# Mutations in a minibinder against an endospore appendage protein

The target is the endospore appendages core domain-containing protein from Bacillaceae.

Target sequence: MCNSGCNACCPPPQIFQEKICGNYVGTGAAVPYWTAPPGGYFSGTFEIFNSSASTGTTTATTISNPPGTLSAAPGNSDSQSVNNPTNFSITANPGDTGTFCIILYKRIAA

Starting binder sequence: KKELERLQKQYEQRQEVQKEVNGFMDEAGRVPKRIVKLGKKATKKDRRRDRRKHRKLRRFAKRLAKKAGKISPQQGENFKIKMEAVLDAMEKN

Co-folded model of the target and the binder:
């Protein structure tokens, strides 16, 4: 039982954070904007913003646990946090634009 | 300590490529809007200009994918796929 003073029992894991923001341009189909090998990242937060000049709603999906889904009408944003993400894909009407941001966390073995 | 420095450097390299890809996306986004606005009234001069722009963007995308590939082959492919999807959609305009 580790009630107090037990901080030296196990070395703490190291956590590395990455932030990736970029622009997207719609094609009419789902396009992958980020991928990673399985087990590379244990958590991530995904965000999209849809330009107010866009003609329709932008959607995005993640392959993760649970699977993520994002939806933003023109001028709006949406975000979701998920576990174990390996893919982030964006779907928007051809010529529609916007931005995305991804915050990712990975463990470095102790 | 050196492992964290290596990861940080790789991350910074990806950030630099992502910034350049954002420039690509910004330029690529302008072309479809101009073509849609012109519609059926686009002249031969308009179409020739857009074909030259397409070629320049495709060369730019090739350079960026190669740059990302120096980080890792997976990163090269990841950046290549999204830029090529955008370029292909522009051609169907």
């Amino acid at each position: 039982m580790c009630n107090s003073g037990c901080n030296a029992c196990c070395p703490p894991p190291q956590i590395f954070q990455e932030k990736i923001c970029g622009n997207y341009v719609g094609t009419g189909a789902a396009v992958p904007y980020w991928t990673a090998p399985p087990g590379g990242y244990f958590s991530g937060t995904f965000e999209i913003f849809n330009s107010s000049a866009s003609t329709g709603t932008t959607t995005a999906t993640t392959i993760s646990n649970p699977p993520g889904t994002l939806s933003a009408a023109p001028g709006n944003s949406d975000s979701q946090s998920v576990n174990n993400p390996t893919n982030f894909s964006i779907t928007a009407n051809p010529g529609d634009t916007g931005t995305f941001c991804i915050i990712l966390y990975k463990r470095i073995a102790a | 300590k050196k492992e964290l420095e290596r990861l940080q450097k790789q991350y910074e390299q990806r950030q630099e490529v992502q910034k350049e890809v954002n420039g690509f996306m910004d330029e690529a986004g302008r072309v479809p809007k101009r073509i849609v606005k012109l519609g059926k009234k686009a002249t031969k001069k308009d179409r020739r200009r857009d074909r030259r722009k397409h070629r320049k963007l495709r060369r730019f995308a090739k350079r960026l994918a190669k740059k990302a590939g120096k980080i890792s082959p997976q990163q090269g492919e990841n950046f290549k796929i999204k830029m090529e999807a955008v370029l292909d959609a522009m051609e169907k305009n």

All structures and binding effects described here are computed predictions, and none has been measured.

## Glutamine 74 to threonine

What happens when the binder's glutamine 74, which rests against the target's Pro37 from helix 3, becomes threonine?

Predicted binding is about the same, so the starting design remains the parent sequence, the best so far and the basis for the next candidate. Threonine only grazes the target's Thr35, while the binder's Arg14 picks up a contact with the target's Ile20. The contact with Pro37 appears to be worth little.

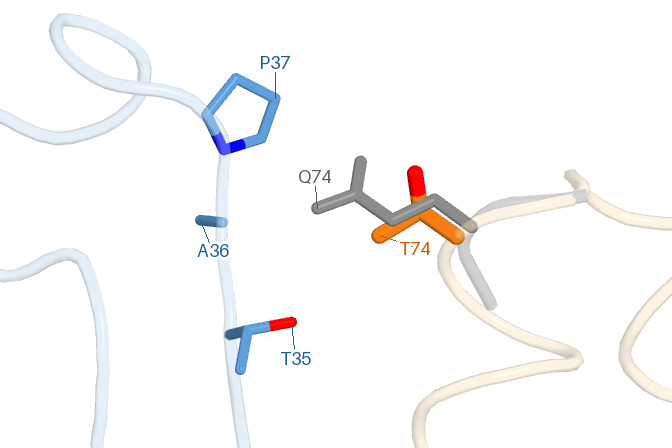
Glutamine 74 to threonine, with the old side chain in gray, the new one in orange, and the target's Thr35, Ala36 and Pro37 in blue. Here and below, any dashes link polar atoms that lie close in one sampled model; a bond that most other predictions lack is treated as absent in the text.

## Lysine 33 to aspartate

Lysine 33, on the binder's helix 1, lightly brushes the target's Gly95 and Thr97. What does changing it to aspartate do?

This candidate is predicted to bind more weakly and is set aside. Aspartate makes no lasting contact with the target, so contacts explain little. Its negative charge may be unwelcome near the target's Asp96, and aspartate also tends to support a helix poorly.

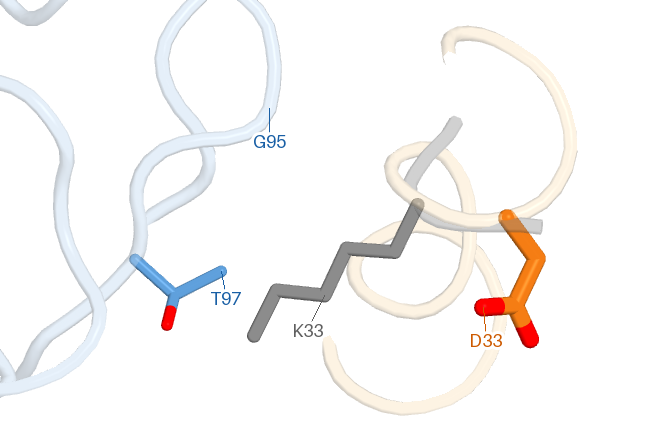
Lysine 33 to aspartate, shown with the target's Gly95 and Thr97.

## Methionine 25 to alanine

The binder's methionine 25, on helix 1, lies against the target's strand residues Asn23, Val25 and Tyr33. How does alanine fare there?

The result is a large predicted loss, and methionine stays. The candidate cannot be placed on the target with confidence, so its contacts are unknown. Methionine's long, flexible side chain probably fills a largely nonpolar space that alanine's single methyl group would leave empty.

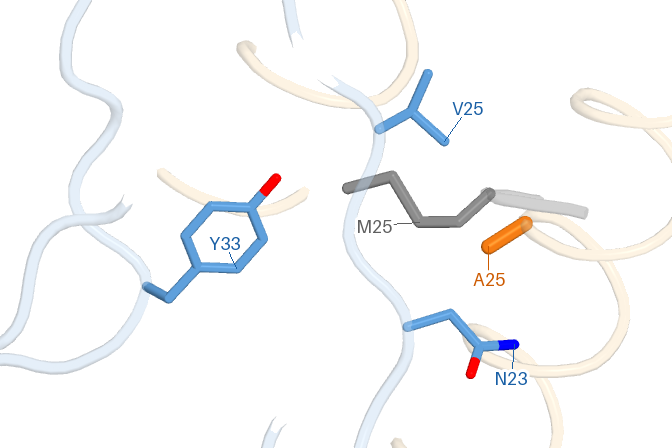
Methionine 25 to alanine, shown with the target's Asn23, Val25 and Tyr33.

## Alanine 89 to histidine

What if alanine 89, which meets the target's loop residue Thr27 from the binder's helix 3, becomes histidine?

The mutation is computed to be unfavorable and is dropped. Histidine does hydrogen bond to the backbone of Thr27 and touches both that residue and the target's Pro94, while the binder's Gln18 reaches the target's Gly22. Fitting a bulky polar ring against these loops may cost more than the added contacts return.

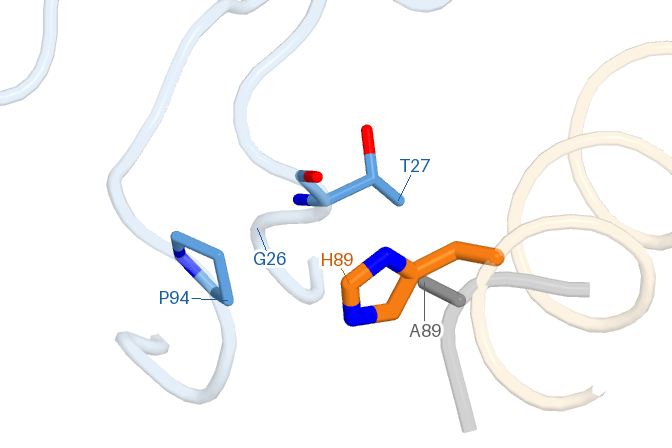
Alanine 89 to histidine, shown with the target's Gly26, Thr27 and Pro94.

## Glutamine 74 to alanine

The binder's glutamine 74 still leans on the target's Pro37. What comes of changing it to alanine?

There is no clear predicted change, and the parent sequence stands. Alanine has no persistent contact with the target. Together with the threonine result, this suggests that the parent sequence depends little on this side chain.

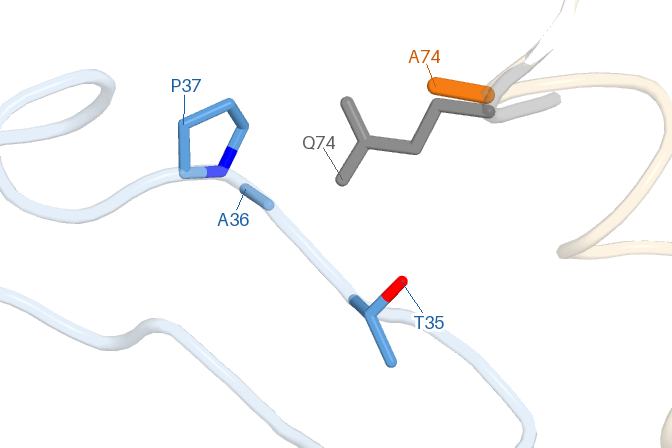
Glutamine 74 to alanine, shown with the target's Thr35, Ala36 and Pro37.

## Lysine 82 to proline

Lysine 82, on the binder's helix 3, lies against the target's Tyr33 and hydrogen bonds to its backbone. What does proline do in its place?

Predicted binding is stronger, and this candidate becomes the parent sequence. Proline gives up the hydrogen bond but stays against Tyr33. Elsewhere, the binder's Arg14 meets the target's Ile20 and the binder's Gln18 meets the target's Cys21 and Gly22, while the binder's Gln74 leaves the target's Pro37.

Proline often disrupts helices, but its compact ring can sit well against an aromatic side chain. Here it may also adjust helix 3 so that helix 1 settles closer to the target.

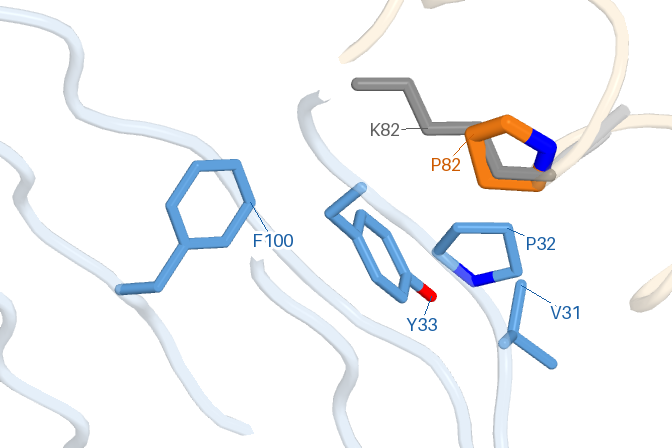
Lysine 82 to proline, shown with the target's Val31, Pro32, Tyr33 and Phe100.

## Valine 86 to serine

How does the binder respond when its valine 86, on helix 3 against the target's Val25, becomes serine?

It is predicted to bind more weakly, so valine is retained. Serine only skims the target's Val25 and Thr27, and the binder's Met25 loses touch with the target's Tyr33. A small polar side chain probably loosens the nonpolar cluster that these two binder positions form around Val25.

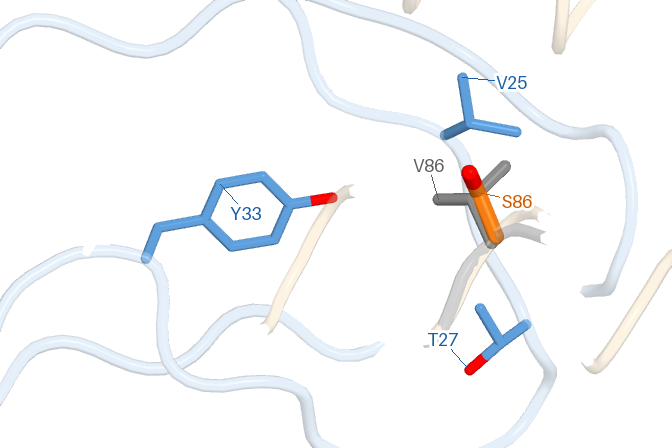
Valine 86 to serine, shown with the target's Val25, Thr27 and Tyr33.

## Leucine 7 to tyrosine

Leucine 7, early in the binder's helix 1, sits on the target's Phe16 and Ile108. What follows from changing it to tyrosine?

Predicted binding holds about level, and leucine stays. Tyrosine keeps both partners and also reaches the target's Lys106, while the binder's Asn22 adds a hydrogen bond to the backbone of the target's Cys21. Either large side chain seems able to cover this nonpolar patch.

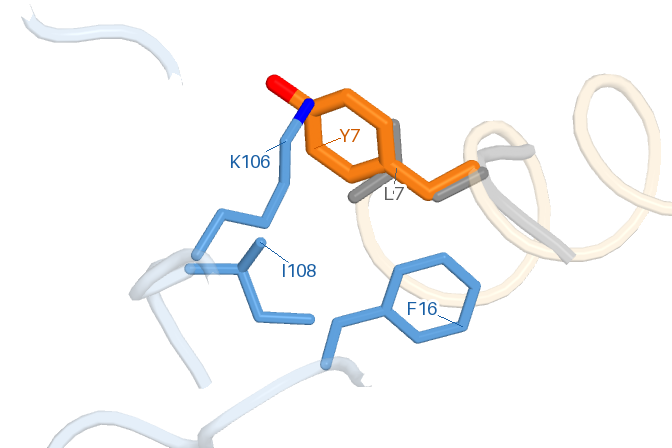
Leucine 7 to tyrosine, shown with the target's Phe16, Lys106 and Ile108.

## Asparagine 93 to leucine

What if asparagine 93, at the binder's C terminus and in faint contact with the target's Pro94, becomes leucine?

The mutation is computed to be roughly neutral and is not kept. Leucine finds no stable partner, and the binder's Gln18 slips off the target's Gly22. The chain end may be too mobile to hold a nonpolar side chain against the target.

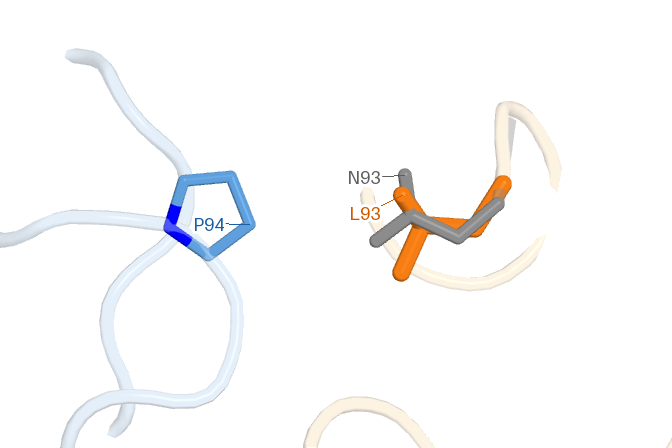
Asparagine 93 to leucine, shown with the target's Pro94.

## Alanine 89 to serine

The binder's alanine 89 touches the target's Thr27. How does serine compare?

Predicted binding hardly moves, so alanine remains. Serine keeps the contact with Thr27, although the binder's Pro32 loses one with the target's Gly95. Set beside the histidine result, this suggests that small size matters more than polarity at position 89.

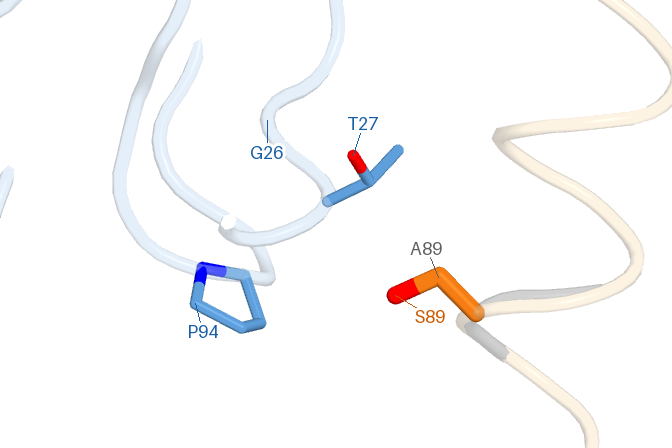
Alanine 89 to serine, shown with the target's Gly26, Thr27 and Pro94.

## Lysine 1 to serine

Lysine 1, at the binder's N terminus, has no regular contact with the target. What is the effect of changing it to serine?

It brings a predicted gain, and Ser1 joins Pro82 in the parent sequence. Serine makes no lasting contact either, and the binder's Pro32 no longer rests on the target's Gly95. The contacts do not explain this result.

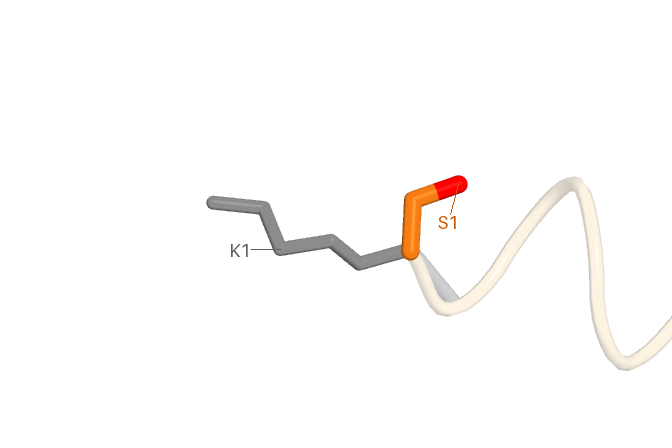
Lysine 1 to serine, with no target residue near enough to be drawn.

## Alanine 85 to isoleucine

What happens when alanine 85, on the binder's helix 3 against the target's Val31, becomes isoleucine?

The candidate is predicted to bind about as tightly as the parent sequence and is not adopted. Isoleucine touches the target's Val31 and Pro32. However, the binder's Arg14 and Gln18 part from the target's Ile20 and Cys21, respectively, and a hydrogen bond that the binder's Gln74 now makes to the target's Thr35 disappears. The extra bulk may trade local packing for fit elsewhere.

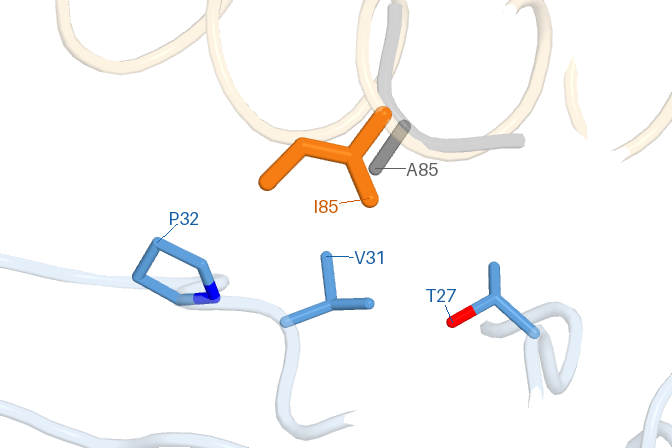
Alanine 85 to isoleucine, shown with the target's Thr27, Val31 and Pro32.

## Proline 32 to leucine

The binder's own proline 32, in helix 1, has no consistent target contact in the parent sequence. How does leucine fare there?

This candidate is predicted to bind more tightly, and Leu32 is carried forward with Ser1 and Pro82. Leucine lies against the target's Pro94 and Gly95, and the binder's Val36, one helical turn along, now reaches Pro94 too. The longer nonpolar side chain probably covers surface that proline cannot, and restoring a backbone amide hydrogen may steady the helix.

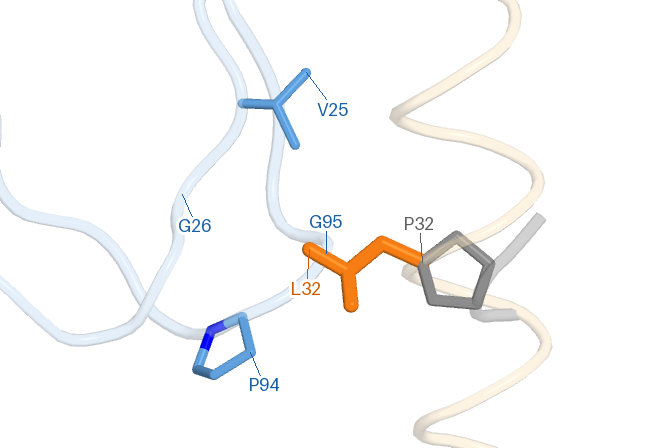
The binder's proline 32 to leucine, shown with the target's Val25, Gly26, Pro94 and Gly95.

## Arginine 14 to tryptophan

Arginine 14, on the binder's helix 1, rests on the target's Ile20. What does changing it to tryptophan bring?

Predicted binding is essentially unchanged, and arginine stays. Tryptophan spreads over the target's Glu18, Ile20, Trp34 and Leu104. The binder's Tyr11 gains packing against the target's Lys19 and Ile20, while the binder's Gln15 touches Ile20 but loses its hydrogen bond to the Lys19 backbone. That loss may offset the broader packing.

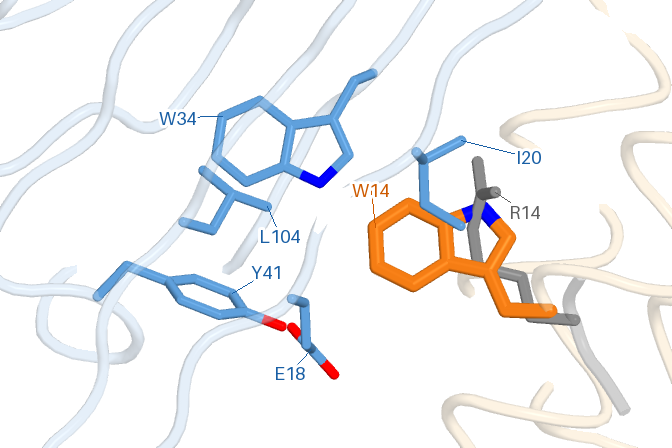
Arginine 14 to tryptophan, shown with the target's Glu18, Ile20, Trp34, Tyr41 and Leu104.

## Asparagine 78 to methionine

Asparagine 78, on the binder's helix 3, hydrogen bonds to the backbone and side chain of the target's Thr35. What if it becomes methionine?

Neither a clear gain nor a clear loss is predicted, so asparagine is kept. Methionine exchanges those bonds for packing against the target's Trp34, and the binder's Gln74 also loses a bond to Thr35. The binder's Arg14 leaves the target's Ile20 for a salt bridge with its Glu18, and the binder's Tyr11 settles against the target's Lys19. The two arrangements seem to be of similar value.

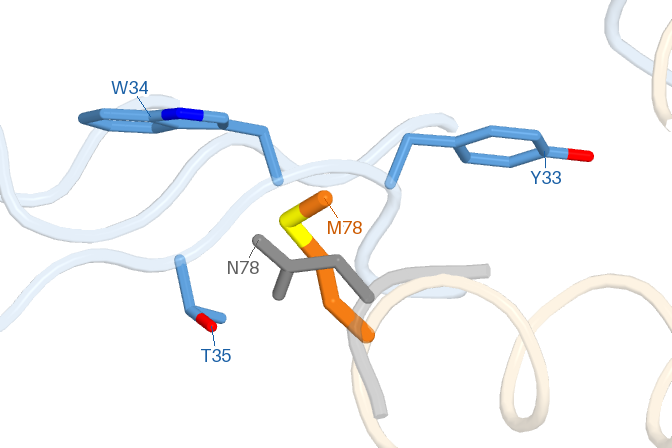
Asparagine 78 to methionine, shown with the target's Tyr33, Trp34 and Thr35.

## Lysine 33 to methionine

The binder's lysine 33 now hydrogen bonds to the backbone of the target's Ala53. How does methionine compare?

The mutation is computed to make little difference, and lysine remains. Methionine lies against the target's Gly95 instead. A positive charge therefore seems unnecessary here, and the predicted loss with aspartate, in an earlier parent sequence, more likely reflects its negative charge or poor fit in a helix.

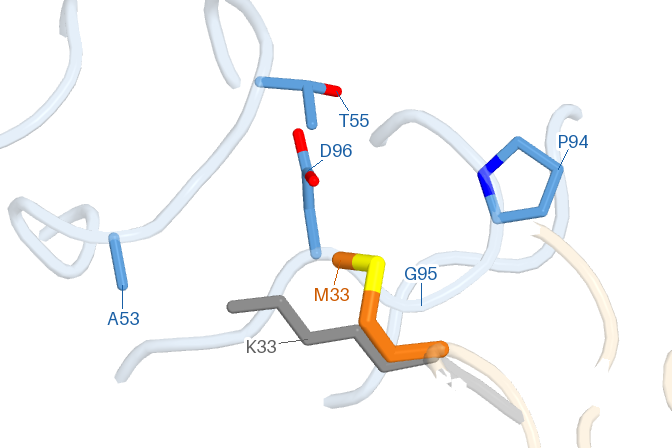
Lysine 33 to methionine, shown with the target's Ala53, Thr55, Pro94, Gly95 and Asp96.

## The best design

Which sequence comes out ahead?

It combines lysine 1 to serine, proline 32 to leucine and lysine 82 to proline. It is predicted to bind far more tightly than the starting design, and its interface is modelled with confidence.

Final binder sequence: SKELERLQKQYEQRQEVQKEVNGFMDEAGRVLKRIVKLGKKATKKDRRRDRRKHRKLRRFAKRLAKKAGKISPQQGENFKIPMEAVLDAMEKN

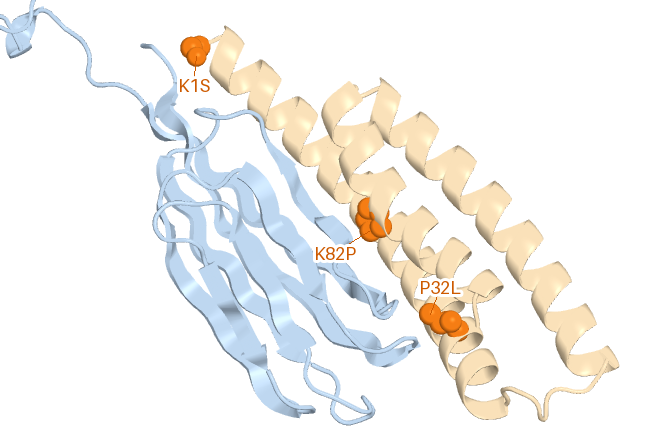
The whole final complex, with the target in pale blue, the binder in pale orange and the side chains that differ from the start as orange spheres.

## What this target wants from a binder

Which positions and side chains do the predictions favor?

They favor a nonpolar center on the target's Val25 and Tyr33, supplied by the binder's long Met25, branched Val86 and compact Pro82. Nearby, they prefer leucine to proline at binder position 32, against the target's Pro94 and Gly95. They also prefer serine to lysine at position 1, for no evident structural reason.

Along helix 1, the binder's Tyr11, Gln15 and Asn22 hydrogen bond to the backbone of a target strand in the model, although no mutation tests them directly. Leucine and tyrosine serve about equally at binder position 7, over the target's Phe16 and Ile108. Binder positions 14, 74, 78, 85 and 93 also tolerate the replacements tried, and added contacts alone do not ensure a predicted gain.

The predictions disfavor trimming the binder's Met25 to alanine, making position 86 small and polar, placing aspartate at 33, or putting histidine at 89, where alanine or serine fits.